The site on this target poses a mixed chemical problem. Aromatic and aliphatic side chains lie among acidic groups and exposed backbone, spread over helix, strand and loop. A helical binder has to cover the greasy parts while supplying partners for the polar groups it takes away from water.

The target is the Virus ReqiPepy6 Gp37-like protein from Eubacterium, possibly a single domain of it: MADLTFALYDLNDCEIELGQLKSYELCRDADAPCDSLRITFINNTTIPEAYRAKAFFDGKCVFNGFVDTQRETLHKSHIVCFLYCRSSACLLTDSEAKPFTYTSPSAMALFEINAGDEFKYNLGSIYSDISYQVSKGTSLYGAMNGFVYSATGEKIRVTPDNELVLLHTKNTVNLDRKRLISAKRIINRGDALSQIDYKISNSTDYIYHRVSRLMSDKKITARKIRNISTVPDWQRETALKSVFSSANAEYCGWELAMQGYAEIDLCDEIKADVEGFDIFDRAVASSVAHIFDSSGERTVIKVNYVPDLEEMSYVDE

The starting design is a 64-residue minibinder with two helices: LNFTKAQKIDHVYALNGVNKPLMDQLQAIEKAVGDPDDPGLKKIEKIFRRMFRAVSKITDAIAQ

Folding the sequences together gives this model.
């Protein structure tokens, strides 16, 4: 029996009776604005068009969103009903923001312009002393997230309570070894980056350099070229660190499978004492998948080491 | 405060518009000085940032 329970609602907000749960997959990824939920269940008949979906663990809402795809297949004497859902952040990703250039906006101002009344503001006081451009084609989510990220270095996330929060480390979780099904350590050298050559003006060559000593010590020789002339001076450090973080985030990572529904959030610091698979300090959950199928219920997390960028050397020509 | 959503949005845009001439004047001063590390310029920039912050606080009070 699965630890998650589900509620579906039709276009009139009436709860739809669910048949036998066959499978589910609830996924969160630090790089995706929306959580995703896939549910399959068996009914005797088709169901009404499903509009909204929620999932609960121990009475707590762990998913709140909308049905994207409903597929019903007649299989002899029963209906196999499949639903693909996205969390309520889809309301923000699926619509475009008004193109506009703001002068020293706040996150709350951008929230008021871009978020509907169903969302709650919980980002605190976030301001910028610069122009912020929302370009044509930018989503409502992108308009807010782009500002917050440029100002703080942190992304936003929408909770199951429709609350906009910063995506950052909240907890340290010590994994229970008795629940561990499997562990995989991954070392990826192919995308790793040790150097950025950059310029701060369109009229100069790439005469500035930033070097990762950590990656250089691992004999990574790859370099990238960047023009950061359009990046405000106070954001340049964050912009360069972001290039390294993006390239090196998967240099060393772990995939862990835990029995049952494990309560782990994105960006939680993960500690596990697994012989030969010790997770370094500052390793965080970048992906969390809760799965139920014929193989049982399990939680699969992706954990990445976040290098300490203070070890980077700063080299000018 | 008893503003509609549309009124809040109008005020947010209008107050953000107050920042535009202030930013234009700051940029003109920066250009005239030329040296971004000038200590006098840094003091002026700090004062302008406080002004932008004050406008933003008014905006946030309206938007709540």
């Amino acid at each position: 029996m699965a630890d998650l329970t589900f509620a579906l609602y039709d276009l009139n907000d009436c709860e739809i009776e669910l048949g036998q749960l066959k499978s589910y997959e609830l996924c969160r990824d630090a790089d995706a604005p929306c959580d995703s939920l896939r549910i399959t269940f068996i009914n005797n008949t088709t169901i009404p068009e499903a509009y909204r979906a929620k999932a609960f663990f121990d009475g707590k809402c762990v998913f709140n969103g909308f049905v994207d795809t409903q597929r019903e297949t007649l299989h002899k004497s029963h209906i196999v009903c499949f639903l693909y859902c996205r969390s309520s952040a889809c309301l923000l990703t699926d619509s475009e923001a008004k193109p506009f250039t703001y002068t020293s906006p706040s996150a709350m101002a951008l929230f008021e312009i871009n978020a509907g009344d169903e969302f709650k503001y919980n980002l605190g006081s976030i301001y910028s002393d610069i122009s912020y451009q929302v370009s044509k084609g930018t989503s409502l989510y992108g308009a807010m997230n782009g500002f917050v990220y440029s100002a703080t270095g942190e992304k936003i996330r929408v909770t199951p309570d429709n609350e906009l929060v910063l995506l950052h480390t909240k907890n340290t979780v010590n994994l229970d070894r008795k629940r561990l099904i499997s562990a995989k350590r991954i070392i990826n050298r192919g995308d790793a980056l040790s150097q950025i050559d950059y310029k701060i003006s369109n009229s100069t060559d790439y005469i500035y350099h930033r070097v990762s000593r950590l990656m250089s010590d691992k004999k990574i020789t790859a370099r990238k070229i960047r023009n950061i002339s359009t990046v405000p001076d106070w954001q340049r450090e964050t912009a360069l660190k972001s290039v390294f973080s993006s390239a090196n985030a998967e240099y060393c990572g772990w995939e862990l499978a835990m029995q049952g529904y494990a309560e782990i959030d994105l960006c939680d610091e993960i500690k596990a004492d697994v012989e030969g698979f010790d997770i370094f300090d500052r390793a965080v959950a970048s992906s969390v998948a809760h799965i139920f199928d014929s193989s049982g219920e399990r939680t699969v997390i992706k954990v990445n080491y976040v290098p300490d960028l203070e070890e980077m050397s700063y080299v000018d020509e | 405060l008893n503003f509609t959503k549309a009124q809040k949005i109008d005020h947010v845009y209008a107050l953000n518009g107050v920042n535009k001439p202030l930013m234009d004047q700051l940029q003109a001063i920066e250009k005239a000085v030329g040296d971004p590390d000038d200590p006098g310029l840094k003091k002026i920039e700090k004062i302008f940032r406080r002004m932008f912050r004050a406008v933003s606080k008014i905006t946030d009070a309206i938007a709540q």

All structures and outcomes here come from computational prediction, and none has been tested in the laboratory. Each step alters the parent, meaning the best design up to that point, and is judged against it.

## Step 1: A63V

What happens when alanine becomes the larger, branched valine at the end of binder helix 2?

Result: A63V is computed to be favorable, and the variant becomes the parent. Like the alanine, V63 rests against target M108 and E112. Its extra methyl groups probably cover the methionine and the nonpolar stem of the glutamate more fully. Nearby, binder D60 also comes to lie against target Y127.

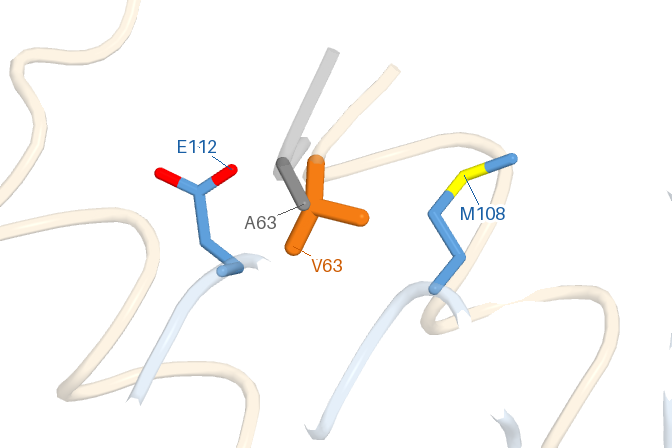
A63V beside target M108 and E112, with the old side chain in gray, the new one in orange and target residues in blue. Each close-up shows one of several predicted models, with close polar atoms joined by dashes; the text counts only contacts that most of the models share.

## Step 2: P21A

How does the design respond to alanine in place of a proline in binder helix 1?

Result: P21A is expected to help and is carried forward. Neither residue makes a lasting contact with the target. Elsewhere, binder K42 loses a salt bridge to target D233, and binder F52 loses touch with target D129, so the contacts do not explain the gain. The cause may be internal: alanine suits a helix and supplies the backbone NH that proline lacks.

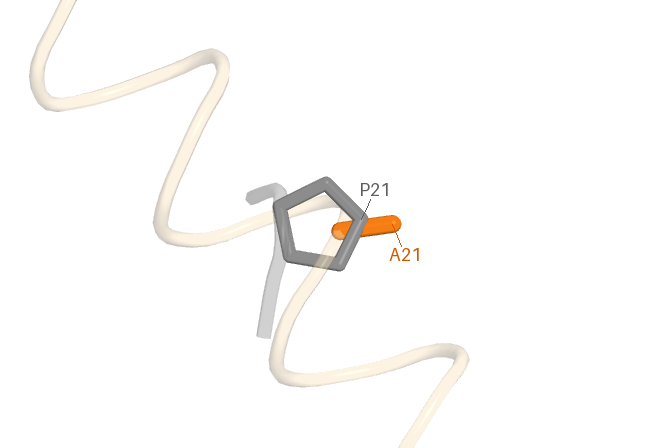
P21A, with no target residue near enough to draw.

## Step 3: K5N

What follows from trading a lysine near the start of binder helix 1 for a short, neutral asparagine?

Result: The change is computed to be unfavorable, so K5 stays. The lysine forms a salt bridge with target E112 and hydrogen bonds to the backbone of target E112 and A115. Asparagine gives these up for a hydrogen bond to target D117. A long, positive side chain appears to suit this cluster of oxygen atoms better than a small amide.

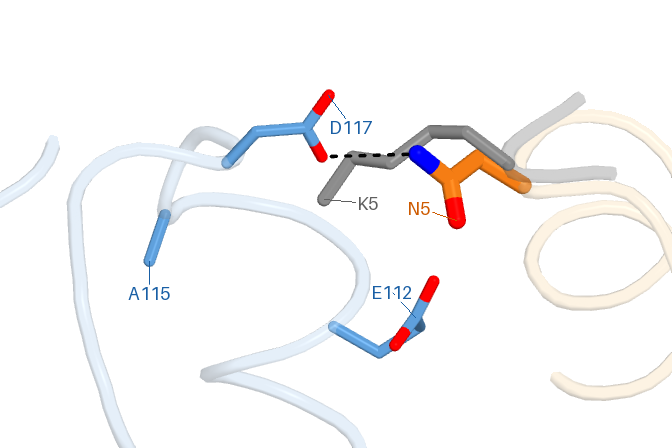
K5N with target E112, A115 and D117.

## Step 4: Y13K and D60P

How does the binder fare with lysine replacing a tyrosine in helix 1 and proline replacing an aspartate in helix 2?

Result: Together the changes are expected to hurt badly, and the parent is kept. In the parent, binder Y13 nestles against target F100, Y102 and I113. Binder D60 hydrogen bonds to target S106 and Y127 and lies against M108 and Y127.

The variant cannot be placed on the target reliably, so its contacts are unknown. Lysine would bring a charge to a hydrophobic patch, while proline would remove the carboxylate and could distort the helix. Either might be damaging, and this step cannot separate them.

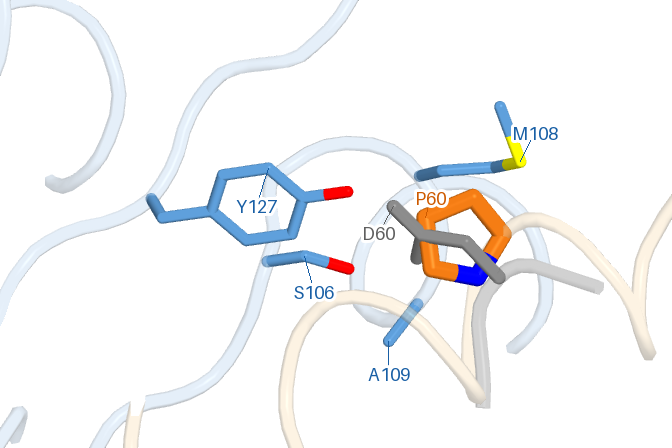
D60P, with the variant overlaid on the parent's pose, near target S106, M108, A109 and Y127.

## Step 5: D60F

What does a phenylalanine ring do in place of the aspartate in binder helix 2?

Result: D60F is computed to be strongly unfavorable and is dropped. F60 still touches target M108, but the hydrogen bonds to target S106 and Y127 disappear, as does the packing against Y127. Phenylalanine has nothing to offer those hydroxyl groups, and its nonpolar surface apparently cannot make up the loss.

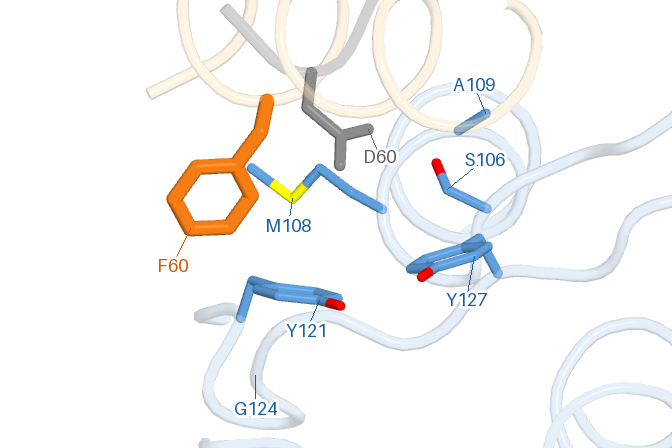
D60F among target S106, M108, A109, Y121, G124 and Y127.

## Step 6: D60Y

And what about tyrosine, a ring bearing a hydroxyl, at the same binder position?

Result: Here too the change is expected to hurt greatly, and D60 remains. Y60 keeps only the contact with target M108. Binder T59 now touches target A109, while binder S56 loses its hydrogen bond to the backbone of target S104. The hydroxyl, at the far end of a bulky ring, seems poorly placed to stand in for a compact carboxylate.

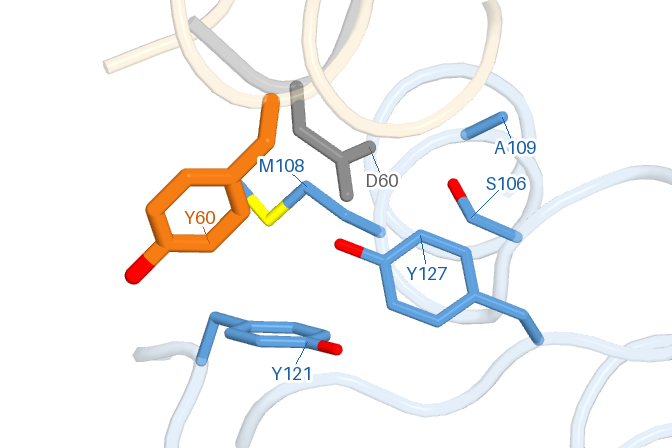
D60Y among target S106, M108, A109, Y121 and Y127.

## Step 7: D60E

What if binder position 60 keeps its charge and grows by one methylene?

Result: D60E is computed to be unfavorable, though less so than the aromatic replacements, and the parent stands. Glutamate preserves the packing on target M108 and Y127 and the hydrogen bond to Y127, but misses target S106. The series suggests that reach matters as well as charge, since only aspartate engages the serine and tyrosine together.

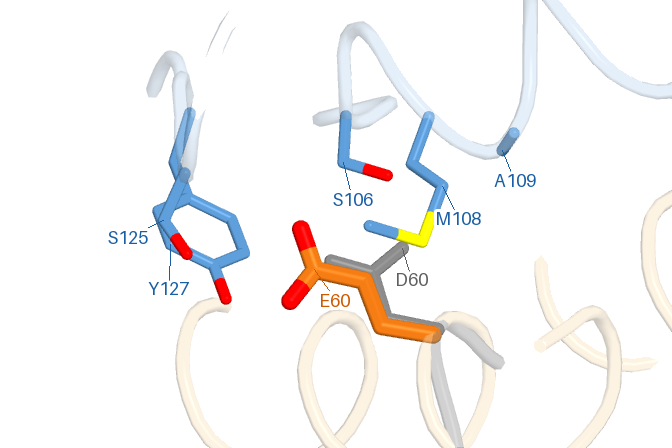
D60E among target S106, M108, A109, S125 and Y127.

## Step 8: K8I

What comes of swapping a flexible lysine in binder helix 1 for isoleucine?

Result: K8I is expected to hurt severely and is not kept. Both side chains lie against target E112, and binder Q64 even gains a contact with target M108, so the contacts leave the penalty unexplained. One possibility is that the acidic E112 prefers a positive neighbor, although K8 shows no salt bridge to it.

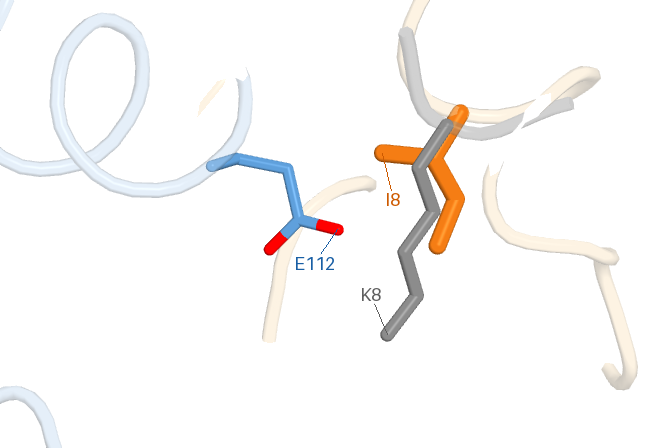
K8I next to target E112.

## Step 9: V12I and S56N

What is the effect of enlarging one side chain on each binder helix, valine to isoleucine and serine to asparagine?

Result: The pair is computed to be favorable, and both changes enter the new parent. Binder I12 retains the valine's contacts with target A109 and I113 and also reaches E112. Binder N56, like the serine, hydrogen bonds to the backbone of target S104 and leans on Y127. Elsewhere, binder F52 meets target D129 again and binder Q64 touches target M108, while binder D60 no longer packs against target Y127.

Each change adds a little volume while preserving the character of its position, which may give a closer fit. Neither is tested alone, so the credit cannot be assigned.

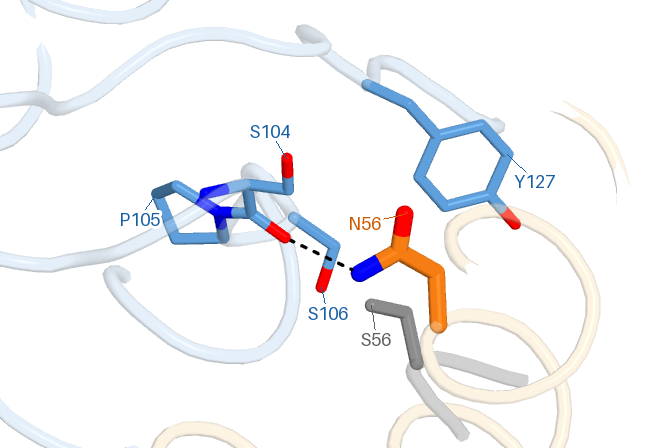
S56N with target S104, P105, S106 and Y127.

## Step 10: H11Y and R50K

How do histidine to tyrosine in binder helix 1 and arginine to lysine in helix 2 work out together?

Result: The combination is computed to be roughly neutral, and the parent is retained. Neither position engages the target consistently, before or after. The new ring seems to find no target surface to cover, and lysine conserves the arginine's charge.

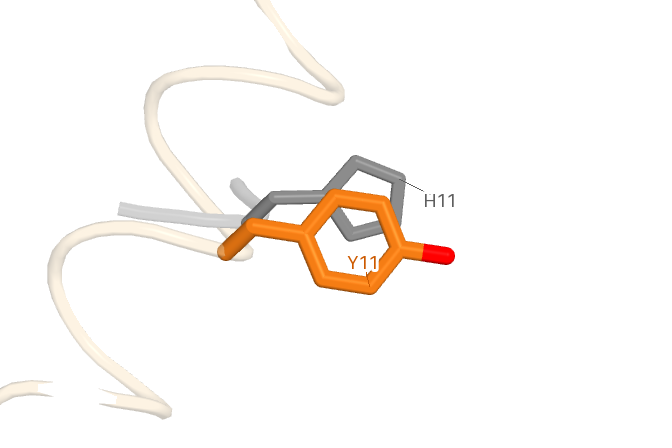
H11Y, with no target residue within drawing range.

## Step 11: R50K

What does the same arginine-to-lysine change do on its own?

Result: R50K is expected to make little difference and is not adopted. Binder position 50 again has no steady partner on the target. This also makes it unlikely that the previous step concealed large, opposing effects.

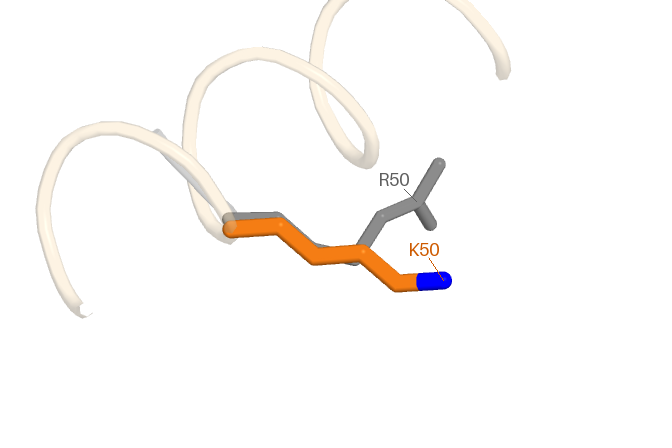
R50K, without any target residue close enough to show.

## Step 12: R50K and M51K

What if the neighboring methionine in binder helix 2 becomes lysine too?

Result: The design is computed to fare about the same, so the parent carries on. Old and new side chains alike have no persistent contact with the target, which is probably why the added charge is tolerated.

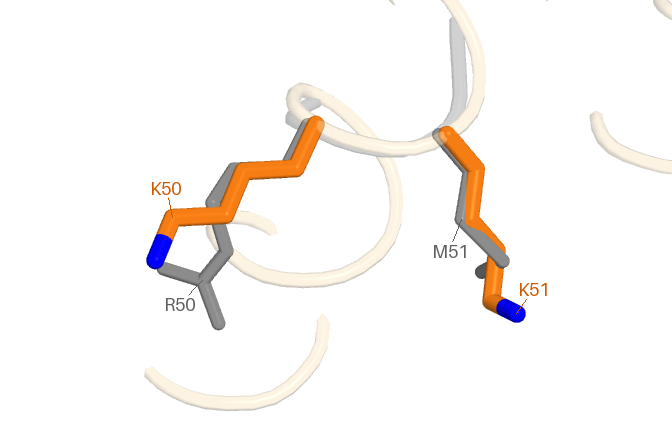
R50K and M51K, with no target residue close enough to appear.

## Step 13: R49K and F52H

What happens when another arginine in binder helix 2 becomes lysine and a nearby phenylalanine becomes histidine?

Result: These changes are expected to hurt, and both are discarded. In the parent, binder R49 forms a salt bridge with target D129 and rests on W234, while binder F52 sits against target S104 and D129. K49 only grazes D129, and H52 only brushes its former partners. Binder K5 also stops packing against target E112. The smaller replacements may simply fall short of the surface, though their separate shares are unknown.

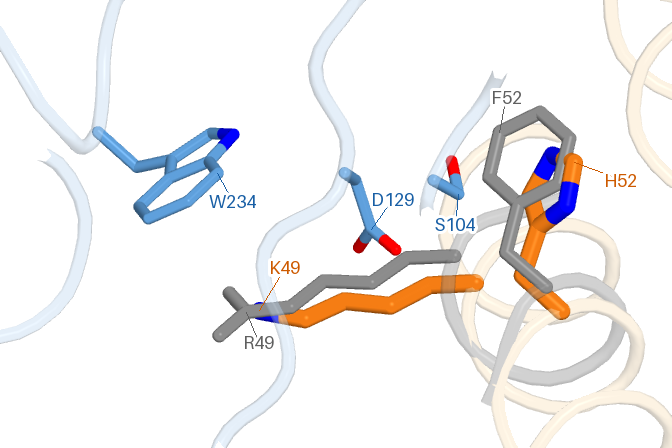
R49K and F52H with target S104, D129 and W234.

## Step 14: R49L

How does leucine perform at binder position 49, with F52 left in place?

Result: R49L is computed to be unfavorable, so the arginine stays. Leucine touches target D129 but cannot form the salt bridge, and it loses target W234. A new contact between binder I9 and target I113 does not offset this. As with lysine, the likely shortfall is the absence of arginine's long reach and flat guanidinium group, which let it pair with an acid while lying against a ring.

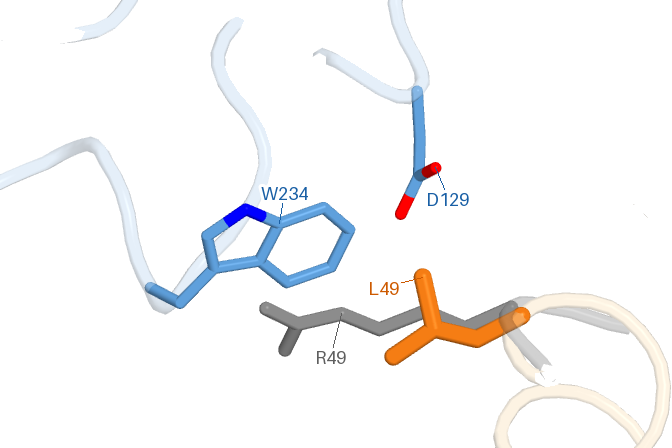
R49L with target D129 and W234.

## The final design

The best design comes from step 9 and carries A63V, P21A, V12I and S56N. It is computed to be far more favorable than the start, with a confidently predicted interface.

Its sequence is: LNFTKAQKIDHIYALNGVNKALMDQLQAIEKAVGDPDDPGLKKIEKIFRRMFRAVNKITDAIVQ

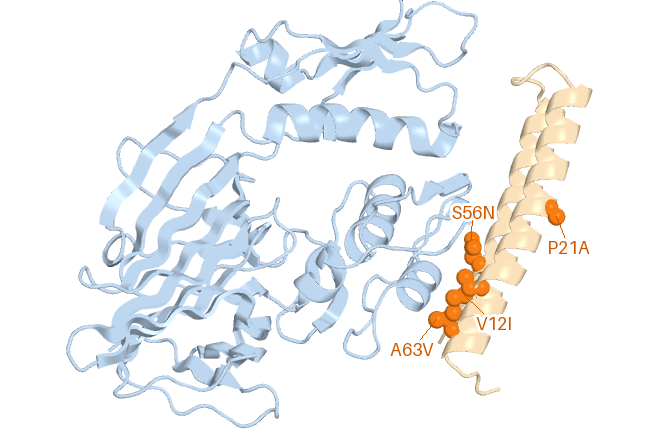
The whole final complex, with the target in pale blue, the binder in pale orange and side chains that differ from the start as orange spheres.

## What this target wants

Along the target helix bearing M108, A109, E112 and I113, the predictions favor modest nonpolar bulk: valine at binder position 63 and isoleucine at 12, the latter tested only with N56. They also favor lysine at binder positions 5 and 8, beside target E112. Binder Y13 covers target F100, Y102 and I113, though its contribution is never isolated.

The target's strand and loop backbone takes hydrogen bonds from binder asparagines: N16 and N19 at T103, and N19 and N56 at S104. Aspartate is preferred at binder position 60, where it spans target S106 and Y127. Arginine is preferred at 49, between target D129 and W234, with binder F52 and R53 also meeting D129. Away from the interface, alanine is favored over proline at binder position 21, while 11, 50 and 51 tolerate the changes tried.

The predictions argue against rings or a longer acid at position 60, and against removing the positive side chains at 5, 8 and 49. They favor small gains in fit that leave the existing polar partnerships intact.